Side-chain substitutions in a nanobody against CutA1

The target is a CutA1 divalent ion tolerance family protein from Pseudomonadota. The site considered here spans a loop with an acidic stretch, parts of the neighbouring helices and nearby strands.

Target sequence: MIGDLPGDGSDIRLVYCPFADEEEARTIARTVVREQLAACANIMAPALAICHWQGELTETAEVPVLFKTALPQSKALVARIVHLHSYDEPAVLVLPVDYCPPSFRAWVMGQTLAID

Starting nanobody (VHH) sequence: EVQLVESGGGVVQPGRSLRLSCAASGFTDPVKIVHWVRQAPGKGLEWIGNIGVLDRTNYNPSLKSLVTISRDDSTNTLYLQMNSLRAEDTAIYYCARLYHTHYGSIFDYWGKGTLVTVSS

A model of the two together, with the target as the first chain:
Amino acid sequence: MIGDLPGDGSDIRLVYCPFADEEEARTIARTVVREQLAACANIMAPALAICHWQGELTETAEVPVLFKTALPQSKALVARIVHLHSYDEPAVLVLPVDYCPPSFRAWVMGQTLAID
Amino acid sequence: EVQLVESGGGVVQPGRSLRLSCAASGFTDPVKIVHWVRQAPGKGLEWIGNIGVLDRTNYNPSLKSLVTISRDDSTNTLYLQMNSLRAEDTAIYYCARLYHTHYGSIFDYWGKGTLVTVSS
Repeated sequence: MIGDLPGDGSDIRLVYCPFADEEEARTIARTVVREQLAACANIMAPALAICHWQGELTETAEVPVLFKTALPQSKALVARIVHLHSYDEPAVLVLPVDYCPPSFRAWVMGQTLAID
Repeated sequence: EVQLVESGGGVVQPGRSLRLSCAASGFTDPVKIVHWVRQAPGKGLEWIGNIGVLDRTNYNPSLKSLVTISRDDSTNTLYLQMNSLRAEDTAIYYCARLYHTHYGSIFDYWGKGTLVTVSS
């Protein structure tokens, strides 16, 4: 019954997005945390993206970031990331959270309450 | 129609400074990354630098002390400031938009270029 429990993490979201390099990742992560669109961000080790593009396989080093945010802020966070991202078409994905401990959930909700 | 238009070229004396402009118009989405490139007579393209979101710039290391790239988002205009010009800076200067995605990139729009001649 874990997936049916209200408040277990169902209103928390992870946002995954690779960036062109560490400097961009750091700058954007600092910006969206400062703006309270995300509670925190994990800047990860570089990853190699392998994709098809115009009939070829491409391989590009990128820096993935995992943002933690509240559901109500997730659309605004995505819009802000897309706006700031150097790519015209970035890979931005929102992931559901099945469960997290209540104290961490409360902290995330408290860090993302920037409402006008 | 989508276009990039360079301006500000002309004849300039050695040692002087010159600022080139690149006006962007007709784009449905904000222009994120613009590159400046030049081509001297009889030579290939030489990358000068770029400017991206939040005015982040990158420069050709050999030109870094001589050039500054900036932009004004309110007018959709990019600038290339060049200082201490020498005869070897004579070239056609282009701006080009990089369309960059998670899966690839391409220079999809180029200006027609503006000629800079450094001559006494």

All structures and binding outcomes here are computed predictions, and none has been checked by experiment. Residues are numbered sequentially along each chain, without an antibody numbering scheme. Each round alters the reference, meaning the best binder so far, and is compared with it.

Is complex formation with the target favoured or disfavoured by K32N/R56N/H102Y? Strongly disfavoured, the prediction says. In the starting binder, Lys32 in CDR1 hydrogen-bonds to the backbone of target Val82, His85 and Tyr87, while Arg56 in CDR2 forms salt bridges with target Asp21 and Glu23. His102 in CDR3 hydrogen-bonds to target Glu62, rests against Tyr87 and Ala91, and pairs backbone to backbone with Glu89. The variant cannot be placed reliably on the target, and no one substitution can be blamed.

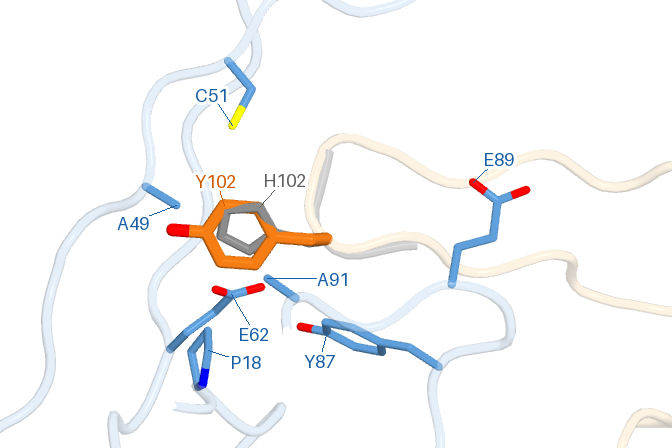
H102Y is shown near target Glu62, Tyr87, Glu89 and Ala91, with the old side chain gray, the new one orange and target residues blue. These views use one predicted model apiece and draw its polar contacts as dashes; a bond that most other predictions lack is treated as absent in the text.

Does K32G/R56G/Y103I do anything to binding at all? Yes, it greatly weakens predicted binding. The glycines remove the positive side chains at binder positions 32 and 56. Isoleucine replaces CDR3's Tyr103, which lies against target Cys51 and Trp53 and hydrogen-bonds to Glu89 and, through its backbone, Thr58. No dependable binding arrangement emerges, and the individual effects cannot be separated.

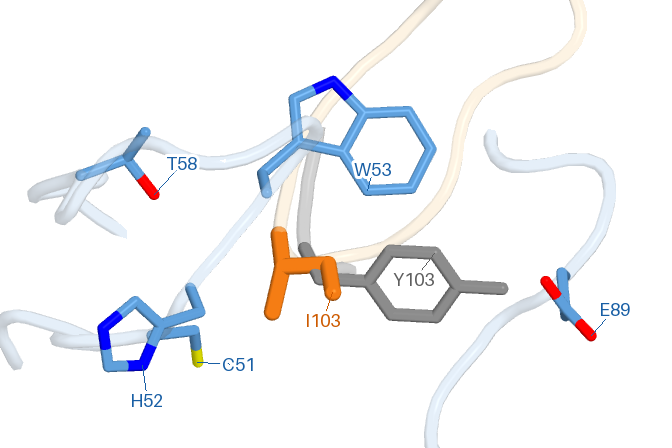
Y103I is shown with target Cys51, Trp53, Thr58 and Glu89.

Briefly: H102F and binding? No real effect is predicted, and the reference stays. Binder Phe102 keeps the backbone bond to target Glu89 and sits against Pro90 and Ala91, giving up the Glu62 bond and Tyr87 contact. Nearby, binder Ser105 gains a backbone hydrogen bond to target Trp53, while binder Tyr103 loses its bond to target Glu89. Histidine's bond to target Glu62 therefore seems dispensable.

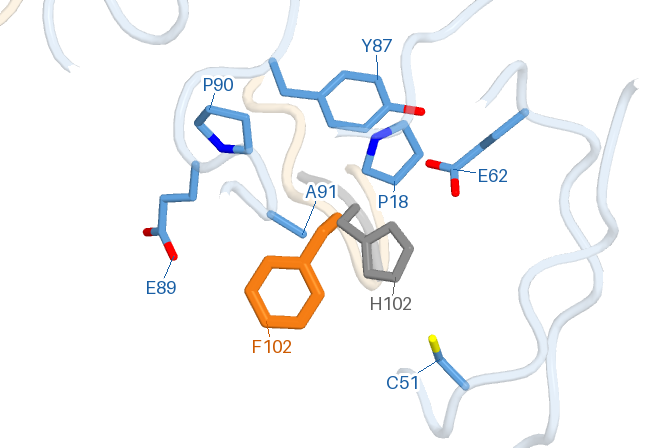
H102F is shown with target Glu62, Tyr87, Glu89, Pro90 and Ala91.

Should K32H be avoided? Yes, predicted binding drops sharply. This substitution alone leaves the binder without a credible placement. Lysine's long, flexible side chain probably delivers its positive charge to the backbone carbonyls of target Val82, His85 and Tyr87, where a helix ends, and the shorter, mostly neutral histidine would struggle to do so. Losing binder Lys32 could also account for the first two rounds.

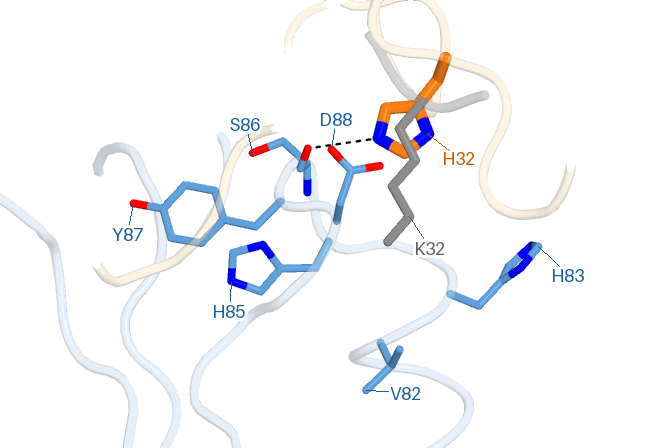
K32H is shown with target Val82, His85, Ser86 and Tyr87.

What's the binding verdict on R97E/Y99T/I106L? Unfavourable: much weaker predicted binding. In the reference's CDR3, Arg97 forms a salt bridge with target Asp88, Tyr99 lies over target Asp88 and Glu89 and hydrogen-bonds to the latter, and Ile106 grazes target Trp53 and Gln54. The variant yields no trustworthy complex. Repulsion between the new glutamate and this acidic loop is plausible, but the round does not isolate it.

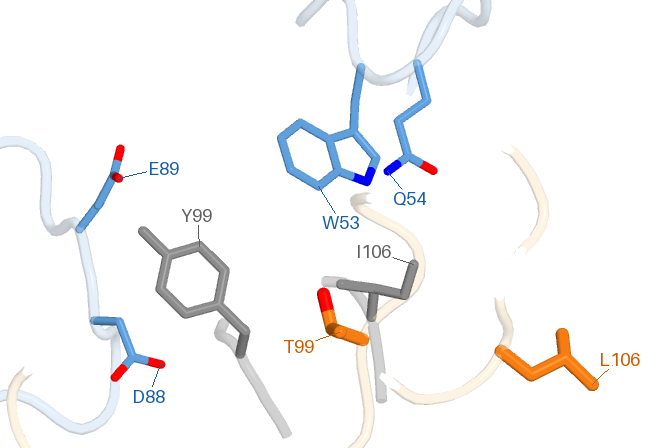
Y99T/I106L is shown near target Trp53, Gln54, Asp88 and Glu89, with the variant laid onto the earlier design's pose.

Suppose K32L/R56N/H100F were introduced into the binder: what would happen to its binding? It is predicted to weaken greatly. His100 in CDR3 leans on target Tyr87 and uses its backbone to hydrogen-bond with Asp88 and Glu89. The variant's position is too uncertain to show what phenylalanine does there. Since binder Lys32 and Arg56 also go, the result says little about position 100.

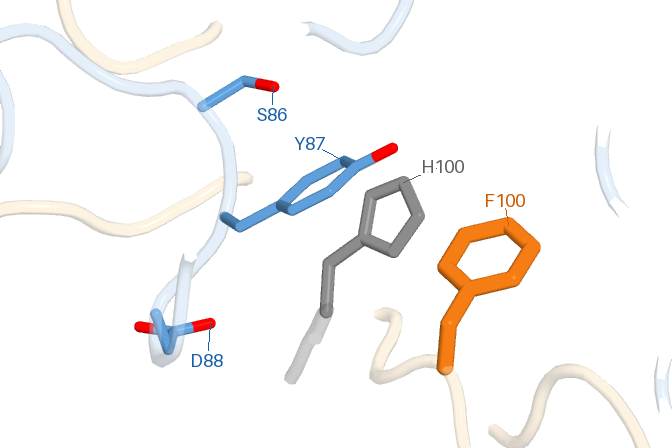
H100F is shown near target Ser86, Tyr87 and Asp88, with the variant superimposed on the earlier design's pose.

Is complex formation favoured or disfavoured by L54F? Favoured in the prediction, and this variant becomes the reference. Leu54 in CDR2 touches target Leu84, whereas phenylalanine reaches the helical target residues Thr27 and Ile28. The larger ring probably covers this fairly nonpolar patch better. Neighbouring contacts shift too: binder Val53 moves from target Leu84 to Ser86, binder Ile33 eases away from Ser86, and binder Lys32 settles against target His85 and Ser86.

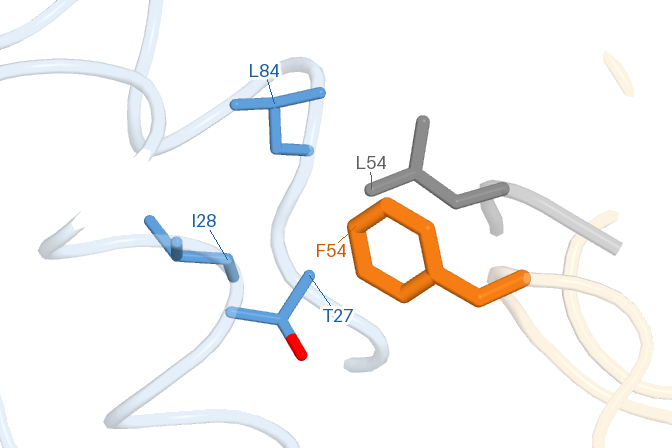
L54F is shown with target Thr27, Ile28 and Leu84.

Does T28S do anything to binding at all? Not really; it is computed to be neutral and is not kept. Neither threonine nor serine at this CDR1 position makes lasting contact with the target, so the missing methyl group presumably matters little.

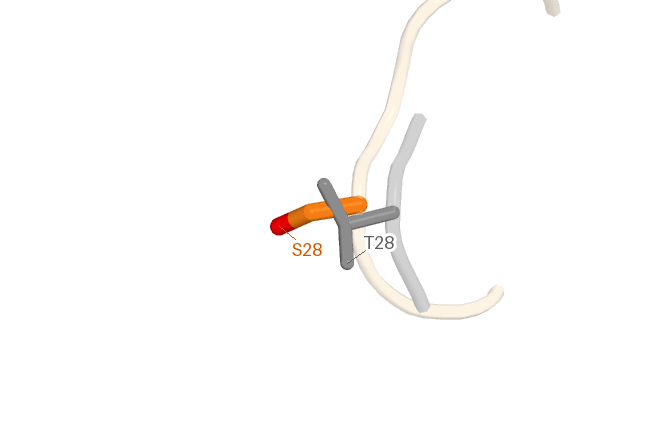
T28S is shown, with no target residue close enough to be drawn.

Briefly: H102V and binding? It severely impairs predicted binding. Binder Val102 still touches target Tyr87 and Ala91, but loses the hydrogen bond to Glu62 and the backbone pairing with Glu89. Phenylalanine keeps that pairing and is tolerated, which suggests that a flat ring seats this part of CDR3 better than a short, branched side chain.

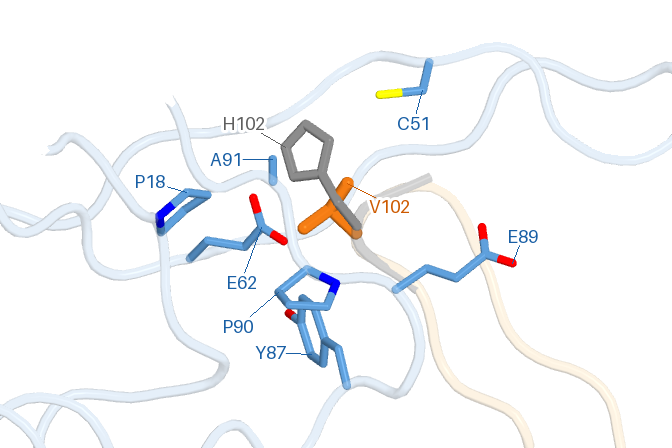
H102V is shown with target Glu62, Tyr87, Glu89 and Ala91.

Should H100R be avoided? No, it boosts predicted binding and joins L54F in the reference. Binder Arg100 retains histidine's contact with target Tyr87 and its backbone bonds to Asp88. It also makes a backbone bond with target Glu89, present in the starting design but absent from the outgoing reference. A positive side chain may additionally suit the acidic surroundings.

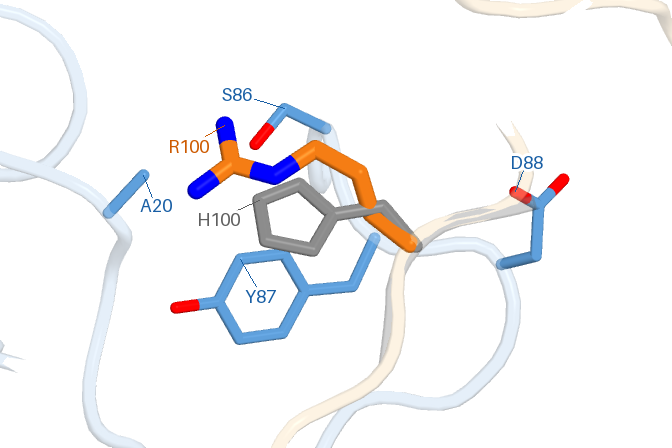
H100R is shown with target Ala20, Ser86, Tyr87 and Asp88.

What's the binding verdict on Y99T? Unfavourable: far weaker binding is predicted. Binder Thr99 still meets target Asp88, but neither touches nor hydrogen-bonds to Glu89. The salt bridge from binder Arg97 to target Asp88 also disappears, although binder Tyr103 now rests on target Glu89. Tyrosine's length appears necessary to span the acidic pair, as threonine's hydroxyl sits much closer to the backbone.

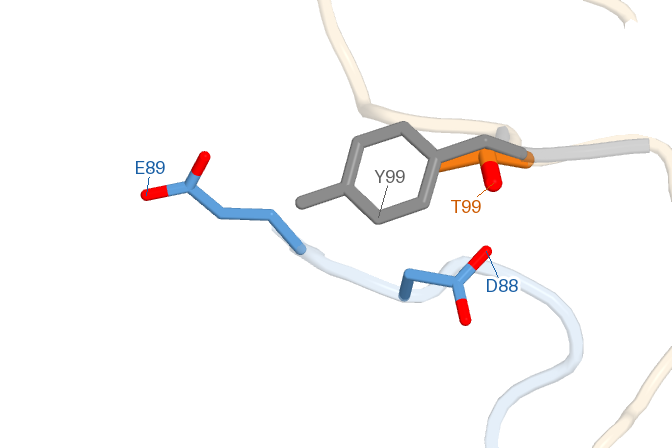
Y99T is shown with target Asp88 and Glu89.

Suppose R100Y/T101L/G104M were introduced: what would happen to binding? It is expected to become much weaker. Binder Tyr100 keeps arginine's contacts, binder Leu101 adds target Trp53 to threonine's contact with Glu89, and binder Met104 lies against target Cys51 and Trp53, where glycine only brushes Trp53. These local contacts do not explain the decline. Among the shifts elsewhere, binder Arg97 again loses its salt bridge to target Asp88, perhaps because the added bulk displaces CDR3.

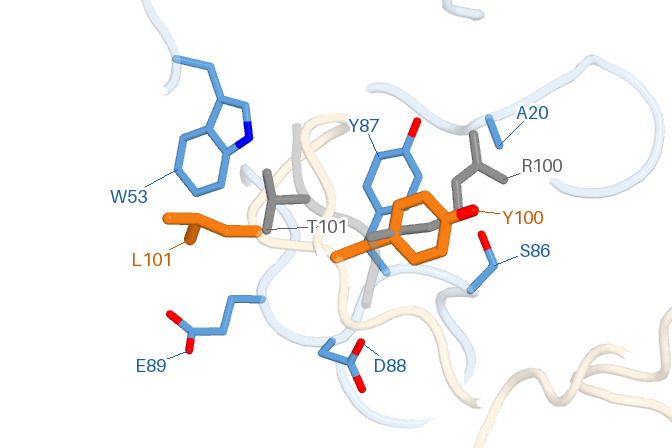
R100Y/T101L is shown with target Trp53, Tyr87, Asp88 and Glu89.

Is complex formation favoured or disfavoured by S105D? Neither; predicted formation is about the same, and the reference stands. Ser105 in CDR3 only skims target Trp53, while aspartate makes a backbone hydrogen bond to it. That bond needs no particular side chain and brings no evident benefit.

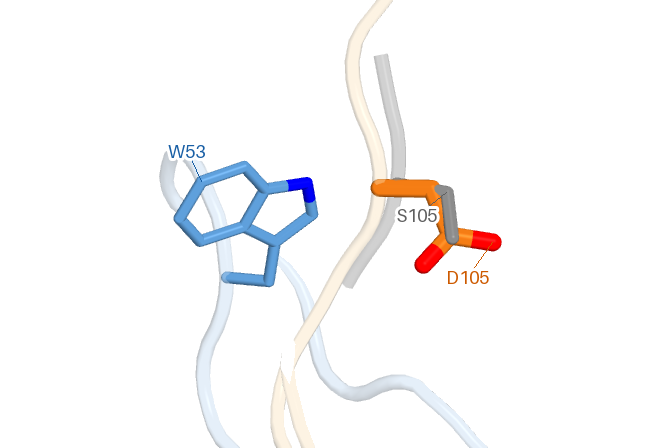
S105D is shown with target Trp53.

Does F54T do anything to binding at all? Yes, it weakens modelled binding. In the current reference, Phe54 covers target Thr27, Ile28 and Leu84, whereas threonine scarcely reaches Leu84. Binder Lys32 and Val53 also lose their packing against target Ser86. Together with the leucine comparison, this suggests that the patch rewards a large hydrophobic side chain.

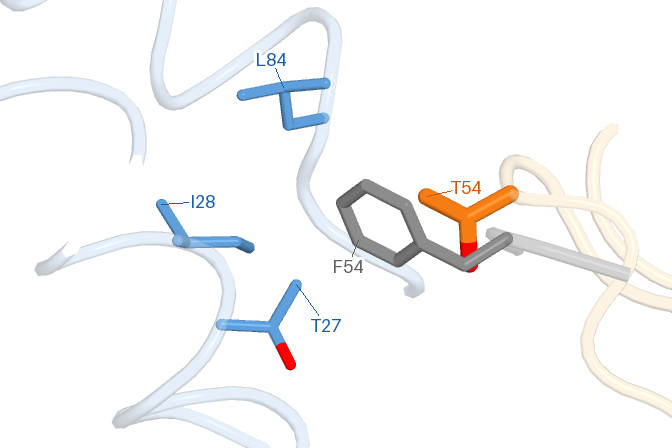
F54T is shown with target Thr27, Ile28 and Leu84.

Briefly: V53N/H102V/S105Y and binding? The combination impairs predicted binding. Binder Asn53 stays against target Ser86 and adds hydrogen bonds to Glu24 and the Leu84 backbone, while binder Tyr105 gains a backbone bond to target Trp53. Binder Val102 loses the bond to target Glu62 but this time keeps the backbone pairing with Glu89, and binder Tyr103 loses its own bond to Glu89. Valine is the likeliest cause given its effect alone, though the contributions are not separated here.

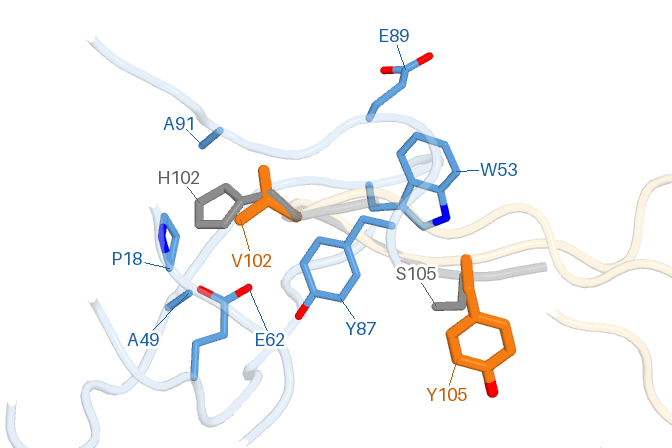
H102V/S105Y is shown with target Trp53, Glu62, Tyr87, Glu89 and Ala91.

Should I33T/V53T/Y103A be avoided? No, it improves predicted binding, and all three substitutions enter the reference. Like their predecessors, binder Thr33 grazes target Ser86 and binder Thr53 sits against it. Binder Ala103 keeps the contact with target Cys51 and the backbone bond to Thr58, but gives up Trp53 and Glu89. Binder Thr101 and Ser105 now engage target Trp53, binder Lys32 shifts its packing from target Ser86 to Asp88, and binder His102 loses its bond to target Glu62. Removing the bulky tyrosine may let CDR3 settle around the tryptophan, but no single substitution can be credited.

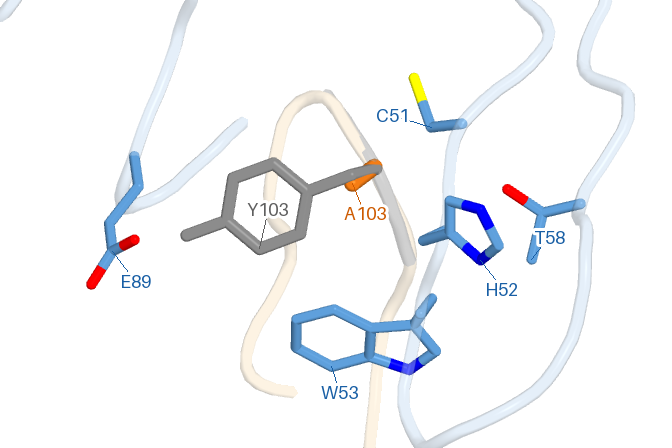
Y103A is shown with target Cys51, Trp53, Thr58 and Glu89.

What's the binding verdict on R56S/Y99H/S105D? Unfavourable: weaker predicted binding. Binder His99 preserves tyrosine's contacts with target Asp88 and Glu89, and binder Asp105 keeps the backbone bond to target Trp53. Binder Ser56, however, loses arginine's salt bridges to target Asp21 and Glu23 and finds no stable partner. That loss is the most plausible cause, although it is not tested alone.

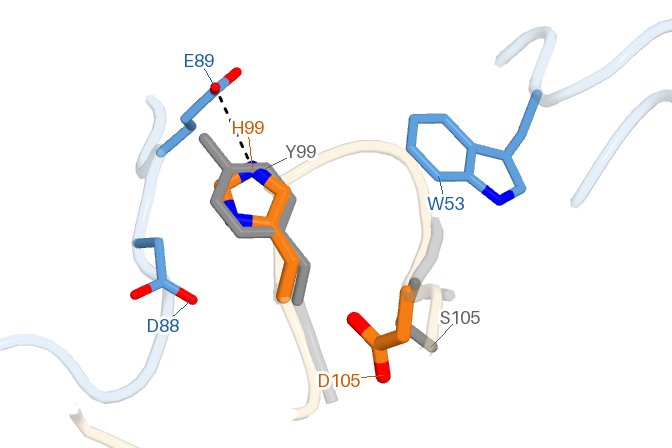
Y99H/S105D is shown with target Trp53, Asp88 and Glu89.

The best design overall carries I33T/V53T/L54F/H100R/Y103A. It is predicted to bind far better than the starting design, and its interface is modelled with confidence.

Final sequence: EVQLVESGGGVVQPGRSLRLSCAASGFTDPVKTVHWVRQAPGKGLEWIGNIGTFDRTNYNPSLKSLVTISRDDSTNTLYLQMNSLRAEDTAIYYCARLYRTHAGSIFDYWGKGTLVTVSS

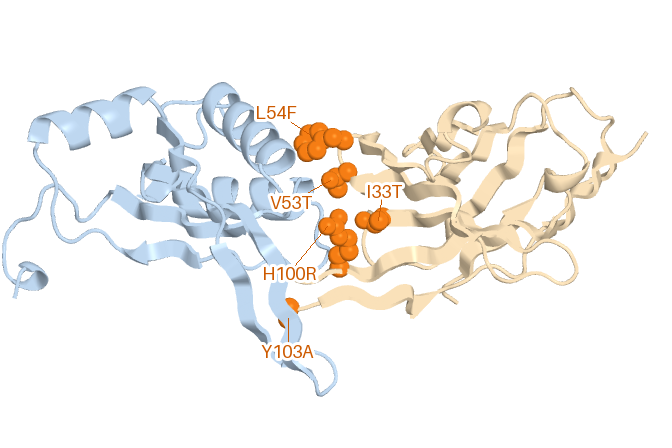
The whole final complex is shown with the target pale blue, the binder pale orange and the side chains that differ from the start as orange spheres.

The predictions favour a binder that grips the target loop from His85 to Ala91. On the binder, that means lysine at 32 to reach the target backbone, arginine at 97 to pair with target Asp88, and tyrosine at 99 to span target Asp88 and Glu89. Binder positions 100 and 102 pair with the loop's backbone, with arginine preferred at 100 and a ring such as histidine or phenylalanine at 102. Against the target helices, the predictions favour a large hydrophobic residue such as phenylalanine at binder position 54 and, less directly, arginine at 56 facing target Asp21 and Glu23.

Threonines at binder positions 33 and 53 with alanine at 103 are favoured as a set, while serine at 28 and aspartate at 105 make little difference. The predictions argue against replacing binder Lys32, putting short, branched side chains at 54, 99 or 102, and, on the evidence of combined substitutions only, removing the positive charges at 56 and 97 or crowding CDR3 with extra bulk.